# Mutational analysis of a minibinder against Lactonifactor acylphosphatase

The binder covers a surface of Lactonifactor acylphosphatase formed mainly by one helix and the C-terminal strand, where hydrophobic side chains lie among charged ones. All structures and binding effects here are computed, not measured, and may be mistaken.

Target sequence: MKIRQRLRIMESSNQKDLKIKLFFLADQMGLSGWIQHEAEGIVAAEIQGEEECLNLYLEQSMALYHISKERLICGPAKKGEAAREGLKIG

Starting binder, 90 residues: SSEFFERLFRIAEAFFESARERGRDEISQEDDDSFLRMVEERMEEMGDFGEEEEAIEEEMRRVEAAGEDVSILLSLLRRIISLFRRRRRA

Modelled complex:
């Protein structure tokens, strides 16, 4: 079942390229949605995919890019929309 | 290798689409710096870039032949080629 989940990640001062790295991994894993800067130091995203794939994406993002758990805020999972494919960056 | 550069092309296209949706003809300097930093990190990991340079040049020819305004995408691709050429002769 595809789910859609909102994310907010606080950038550390030494991770100013987090947005593009998160895009790269999402693309590599075949996920869709969007990723953008919401404000200075805050990356916002809404990522859609199979639930297990999205969970793995979150785990790998935190491990690969050294994102501590308190810097990642997840919203509730919603039903995915199959008609909307693609991955955007802003 | 080849898969990484296919993803680079998708990232460049995503930046182009985002800028076009906003009515802009260039991406922000921060996004540009982040993109190039990611490319440089991968170049340090890979070593030999000859095949990658050729693939990017071929993609640039296809994009130019499309006849649409893709100047932001071409600018990003040209910068990647410039990075490859500098590192090859270092």
């Amino acid at each position: 079942m595809k789910i859609r989940q909102r994310l907010r990640i606080m950038e550390s001062s030494n991770q100013k390229d987090l947005k593009i790295k998160l895009f790269f991994l999402a693309d590599q894993m075949g996920l869709s949605g969007w990723i953008q800067h919401e404000a200075e130091g805050i990356v916002a995203a809404e990522i859609q995919g199979e639930e297990e794939c999205l969970n793995l994406y979150l785990e790998q993002s935190m491990a690969l890019y050294h994102i501590s758990k308190e810097r990642l805020i997840c919203g509730p999972a919603k039903k995915g929309e199959a008609a909307r494919e693609g991955l955007k960056i802003g | 290798s080849s898969e990484f550069f296919e993803r680079l092309f998708r990232i460049a296209e995503a930046f182009f689409e985002s800028a076009r949706e906003r009515g802009r003809d260039e991406i922000s300097q921060e996004d540009d710096d982040s993109f190039l930093r990611m490319v440089e990190e991968r170049m340090e990991e890979m070593g030999d870039f000859g095949e990658e340079e050729e693939a990017i040049e071929e993609e640039m020819r296809r994009v130019e032949a499309a006849g649409e305004d893709v100047s932001i995408l071409l600018s990003l691709l040209r910068r990647i080629i410039s990075l490859f050429r500098r590192r090859r002769r270092a």

Initially, binder helices 1 and 2 lie across target Ile20, Phe23, Phe24 and Ile89, forming salt bridges with target Lys19, Lys21, Asp27 and Lys88. Each step mutates the incumbent, the best binder so far, and is compared with it.

## Step 1: S18D/E21R/M38L

In helix 1, binder Ser18 hydrogen-bonds to the backbone of target Ile89, and Glu21 pairs with target Lys88. In helix 2, binder Met38 rests against target Ile20 and Phe24. Predicted affinity increases, and all three mutations are kept.

Asp18 lies against target Ile89 and Gly90, Arg21 takes over the backbone hydrogen bond, and Leu38 retains methionine's partners. Binder Ala14 also reaches target Ile89. A closer fit along the strand may explain the gain, though no mutation is isolated.

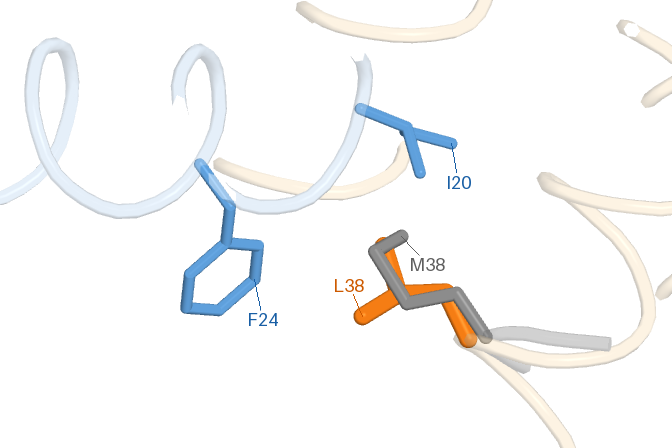
M38L beside target Ile20 and Phe24, with the old side chain gray, the new one orange and target residues blue. Throughout, dashed lines are the polar contacts of just the one model drawn; a bond that most other predictions lack is treated as absent in the text.

## Step 2: D18S/S34A

Binder Asp18 contacts target Ile89 and Gly90, while Ser34 in helix 2 meets target Asp17. The result is a large predicted loss, and the incumbent stays. The variant cannot be placed reliably on the target. Serine may support the strand contact poorly alongside binder Arg21, but the two mutations are not separated.

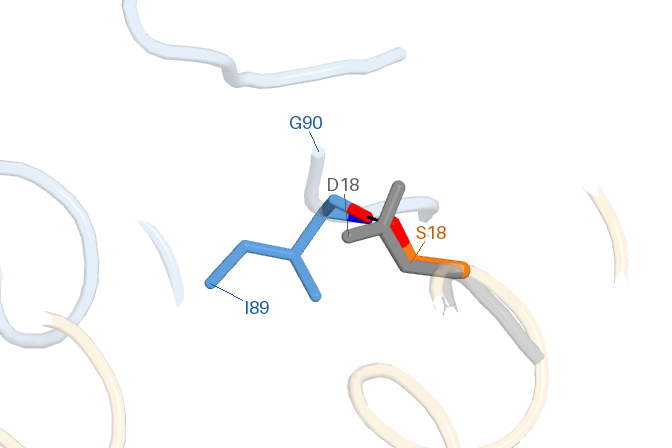
D18S with target Ile89 and Gly90.

## Step 3: S2P/I11L

Binder Ser2, in the N-terminal loop, has no persistent target contact; Ile11 in helix 1 touches target Ile20, Phe23 and Phe24. Predicted affinity is essentially unchanged, and neither mutation is kept. Leu11 retains both aromatic partners. Target Ile20 loses binder residues 11 and 35 but gains binder Ser34, while binder Arg7 loses its salt bridge to target Asp27. These shifts may offset one another.

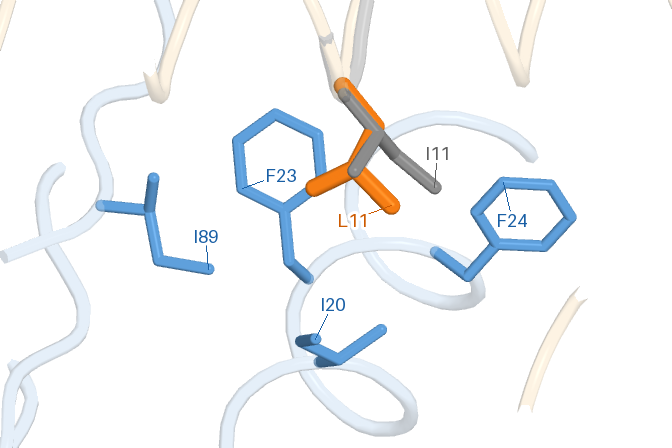
I11L among target Ile20, Phe23, Phe24 and Ile89.

## Step 4: R7K/F15A/R22Q

Along helix 1, binder Arg7 contacts target Phe24 and Gln28 and pairs with Asp27. Binder Phe15 spans target Ile20 and Ile89, and binder Arg22 grazes target Gly90. The predicted effect is strongly negative, and the set is discarded. No dependable pose emerges. A cavity left by removing the ring at position 15 is one plausible cause.

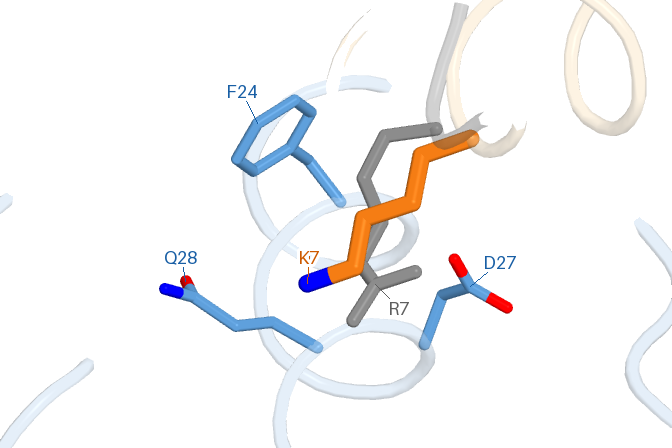
R7K laid onto the incumbent's pose, with target Phe24, Asp27 and Gln28.

## Step 5: F4H/E30D

Binder Phe4 in helix 1 leans on target Phe24, and Glu30 in helix 2 brushes target His37. Predicted affinity decreases sharply, so the incumbent stands. The binding geometry becomes uncertain. The more polar histidine may suit the target's phenyl ring poorly, although the shorter acid could also contribute.

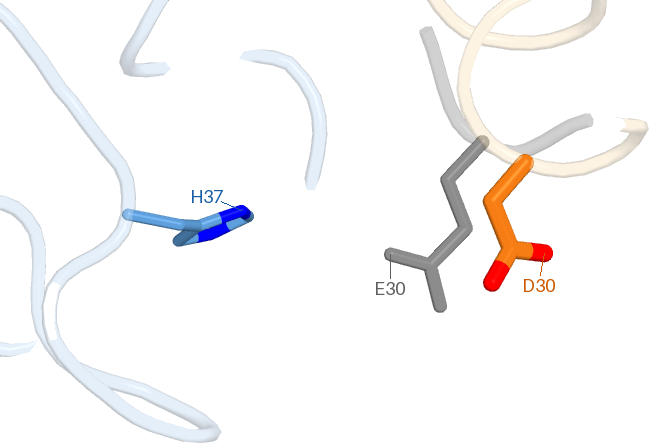
E30D overlaid on the incumbent's pose near target His37.

## Step 6: F5A/F15L/S34A

Binder Phe5 in helix 1 has no stable target partner, Phe15 touches target Ile20 and Ile89, and Ser34 touches target Asp17. A predicted gain makes this variant the incumbent.

Leu15 keeps both isoleucine contacts, and Ala34 adds target Ile20, which binder Phe35 no longer reaches. Alanine favors helices and suits a nonpolar neighbor better than serine, while leucine may fit more easily than a rigid ring. Their individual contributions remain unresolved.

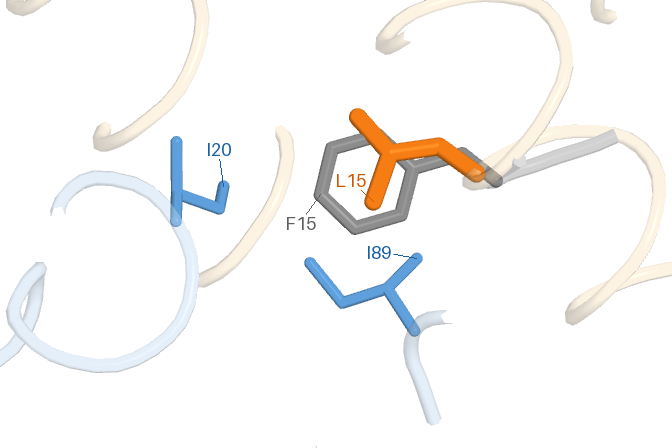
F15L with target Ile20 and Ile89.

## Step 7: D18Y/I27V/L38M

Binder Asp18 sits against target Ile89 and Gly90, Leu38 meets target Ile20 and Phe24, and binder loop residue Ile27 has no lasting target contact. The predicted effect is negative, and the mutations are dropped. Met38 has the same partners as leucine, but Tyr18 retains only target Gly90, suggesting that its bulky ring fits the strand less well.

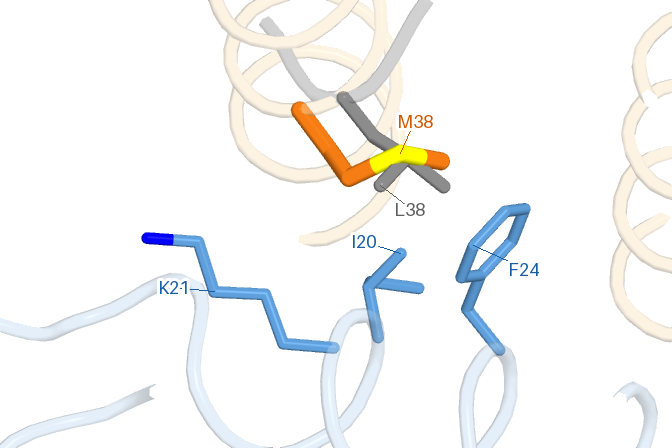
L38M beside target Ile20, Lys21 and Phe24.

## Step 8: R7E/R10M/E41R

Binder Arg7 and Arg10 both pair with target Asp27, and Arg7 also hydrogen-bonds to target Gln28 and the Phe24 backbone. Binder Glu41 in helix 2 pairs with target Lys21, close to the like-charged Asp17. A large predicted loss leaves the incumbent in place.

The binder adopts a different pose: Glu7 has no regular partner, Met10 skims target Ile89, and Arg41 now pairs with target Asp27. The rearranged charges probably no longer complement the target in the original orientation.

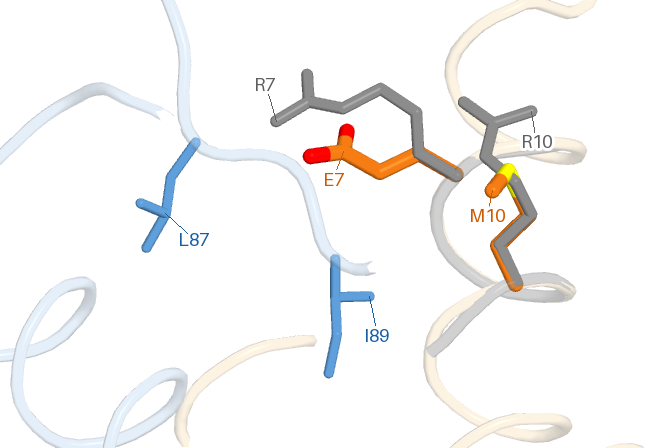
R7E and R10M with target Leu87 and Ile89, the old binder laid onto the new pose.

## Step 9: E30Y/D31Q/R42L

In helix 2, binder Glu30 contacts target Lys16, Asp31 forms a salt bridge with target Lys19, and Arg42 lies against target Phe24. Predicted affinity decreases greatly, and the variant is set aside. It has no well-defined placement. Removing two acids beside two target lysines plausibly weakens electrostatic attraction, though R42L may share responsibility.

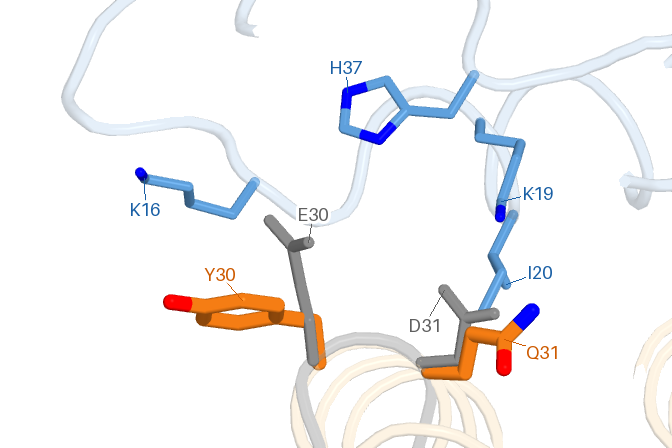
E30Y and D31Q superposed on the incumbent's pose, with target Lys16, Lys19, Ile20 and His37.

## Step 10: I11L

In the current incumbent, binder Ile11 contacts only target Phe23. The predicted effect is positive, and the mutation is carried forward.

Leu11 reaches target Ile20 as well as Phe23, and binder Leu8 now meets target Phe24, although binder Arg7 loses its salt bridge to target Asp27. Leucine branches farther from the backbone and may fill this space better. The same mutation brought no net benefit in step 3, so its value appears to depend on context, perhaps the step 6 mutations or the absence of S2P.

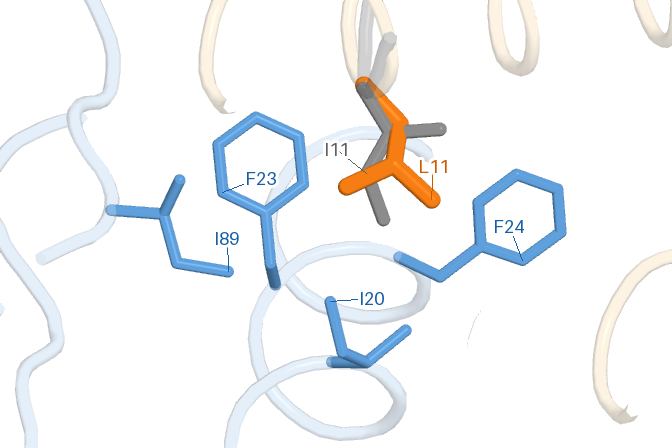
I11L with target Ile20, Phe23, Phe24 and Ile89.

## Step 11: D31G

Binder Asp31 pairs with target Lys19. This single mutation produces a large predicted loss and is rejected. Gly31 makes only glancing contact with target Ile20. The missing salt bridge is the likely cause, possibly compounded by glycine's tendency to destabilize helices.

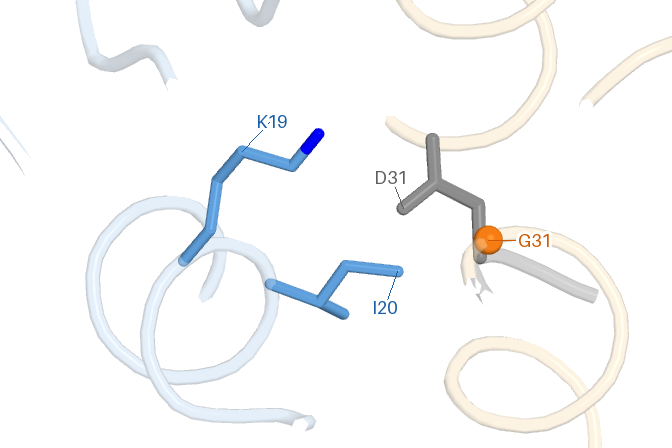
D31G near target Lys19 and Ile20.

## Step 12: R22S

Binder Arg22 in helix 1 only just reaches target Gly90. Predicted affinity hardly moves, and the incumbent is retained. Ser22 makes no consistent target contact, suggesting that the arginine's marginal one contributes little.

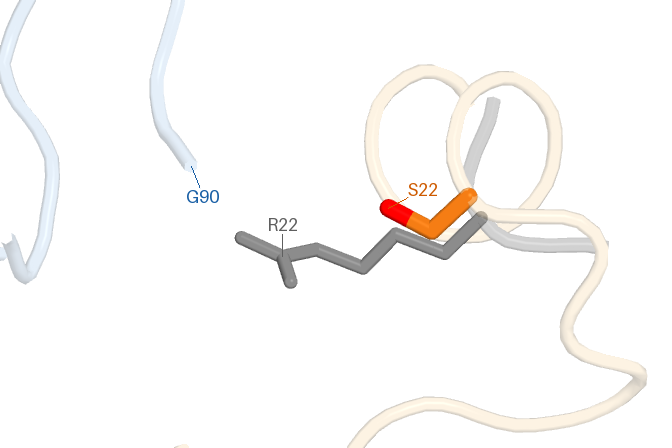
R22S near target Gly90.

## Step 13: F4L/G50R

Binder Phe4 touches target Phe24, whereas Gly50 in helix 3 has no regular target partner. The pair yields a predicted gain and joins the incumbent. Leu4 still meets target Phe24 and Arg50 adds no contact, so the contacts do not explain the result. Replacing a helical glycine may stabilize the binder, or leucine may fit better.

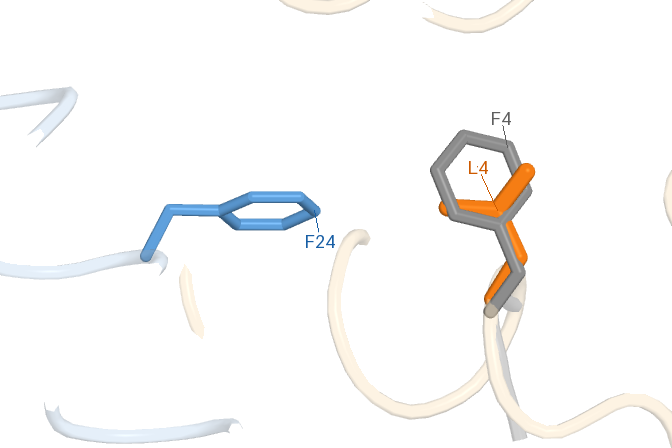
F4L against target Phe24.

## Step 14: E6L/M43I/I81L

Binder Glu6, Met43 and Ile81, in helices 1, 2 and 4, have no sustained contact with the target. The predicted effect is neutral, and none of the mutations is adopted. The replacements also stay out of the interface, which probably accounts for the tolerance.

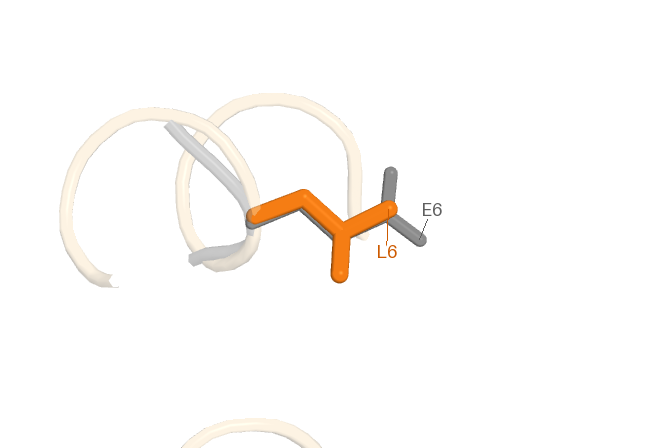
E6L, with no target residue close enough to draw.

## Step 15: L11F/L15Y/E30P

Binder Leu11 contacts target Ile20 and Phe23, Leu15 contacts target Ile20 and Ile89, and Glu30 lightly touches target Lys16 and His37. Predicted affinity decreases steeply, so the incumbent remains. No trustworthy arrangement of the complex is found. Two aromatic rings may overcrowd the center of the interface, and proline may distort helix 2.

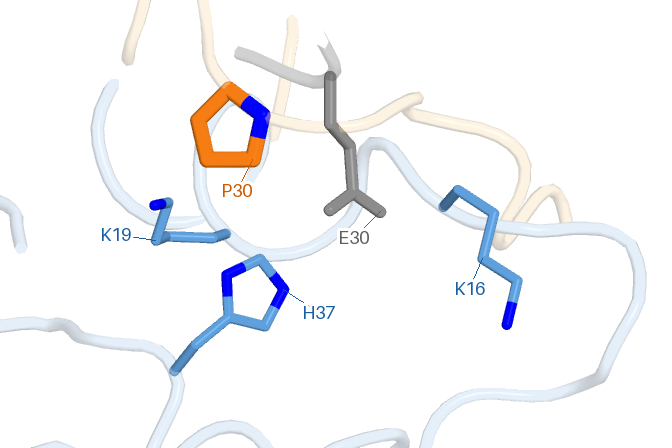
E30P laid onto the incumbent's pose, with target Lys16, Lys19 and His37.

## Step 16: R21L/E30I/L38K

Binder Arg21 hydrogen-bonds to the backbone of target Ile89, Glu30 grazes target Lys16 and His37, and Leu38 rests on target Phe24. The predicted loss is large, and the set is not kept. The pose is unresolved. Leucine's side chain cannot donate the hydrogen bond, and lysine would bring charge onto a hydrophobic patch; either could contribute.

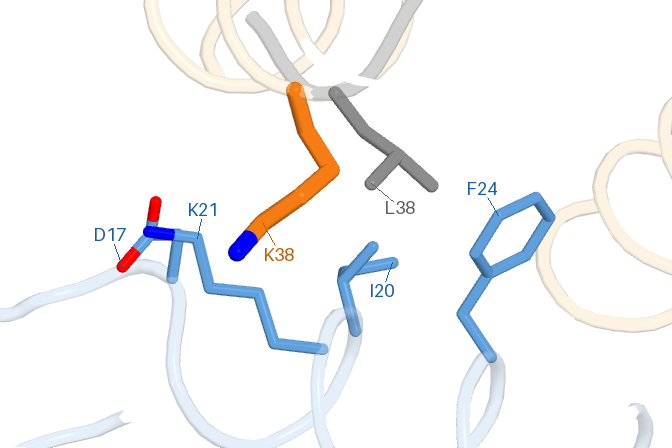
L38K overlaid on the incumbent's pose, with target Asp17, Ile20, Lys21 and Phe24.

## Step 17: R37A

Binder Arg37 in helix 2 forms a salt bridge with target Asp17. Predicted affinity stays about level, and the incumbent keeps its arginine. Ala37 loses the bridge, but binder Glu41 also ceases to sit near target Asp17. Reduced repulsion may compensate for the lost attraction.

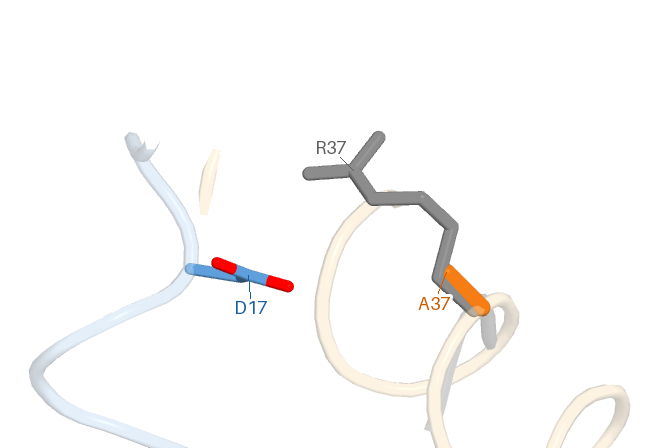
R37A beside target Asp17.

## Step 18: E13R/V39T

Neither binder Glu13 in helix 1 nor Val39 in helix 2 consistently touches the target. A predicted loss follows, and both mutations are dropped. The new residues form no stable target contacts either, leaving the cause unclear. Polar threonine might disturb internal packing, or the charge reversal might alter the binder's electrostatics.

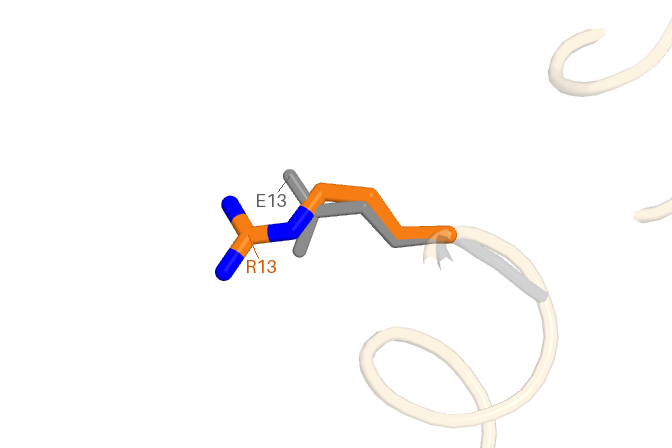
E13R, with no target residue within drawing range.

## Step 19: F35L/S75D

Binder Phe35 in helix 2 and Ser75 in helix 4 lack persistent target contacts. There is no appreciable predicted change, and the incumbent stands. Leu35 and Asp75 likewise remain off the interface, and leucine may preserve any internal packing role of the phenylalanine.

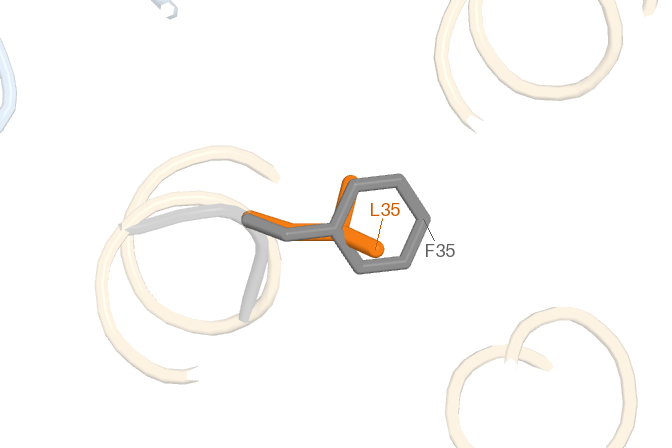
F35L, with no target residue near enough to show.

## Final design

The best design is the incumbent from step 13, carrying F4L/F5A/I11L/F15L/S18D/E21R/S34A/M38L/G50R. It shows a large predicted gain over the start, and its interface is modelled with confidence.

Final sequence: SSELAERLFRLAEALFEDARRRGRDEISQEDDDAFLRLVEERMEEMGDFREEEEAIEEEMRRVEAAGEDVSILLSLLRRIISLFRRRRRA

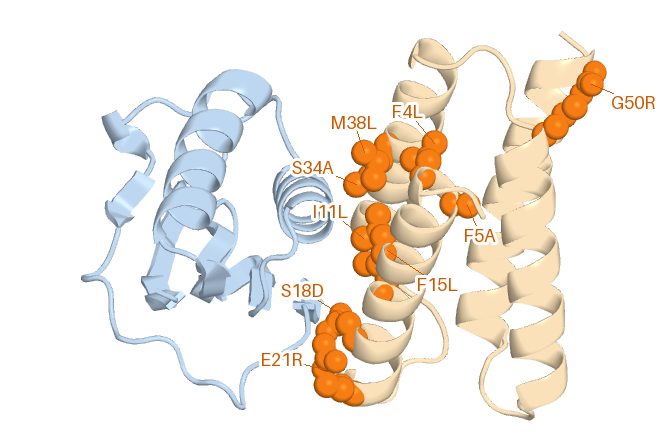
The final complex, with the target pale blue, the binder pale orange and side chains that differ from the start as orange spheres.

## What the predictions favor

The predictions favor an aliphatic binder surface over target Ile20, Phe23, Phe24 and Ile89. Binder Leu11 and Leu15 occupy the center, flanked by the small Ala14 and Ala34, while binder Leu4, Leu8 and Leu38 gather around target Phe24 with Arg7 and Arg42. Only I11L is isolated as a predicted gain, and in just one background.

Polar groups complement the rim. The clearest need is an acid at binder position 31, facing target Lys19. The favored design also pairs Arg10 with target Asp27 and Glu41 with target Lys21. Binder Arg7 and Arg21 hydrogen-bond to the target backbone, and a compact Asp18 lies along the strand. The side chains of binder Arg22 and Arg37 each appear dispensable.

The predictions disfavor glycine at position 31. Combined mutations, where blame is less certain, also argue against reversing the charges at 7 and 41, placing polar side chains at 4 or 38, shrinking 15 to alanine, enlarging 11 and 15 together, or putting tyrosine at 18.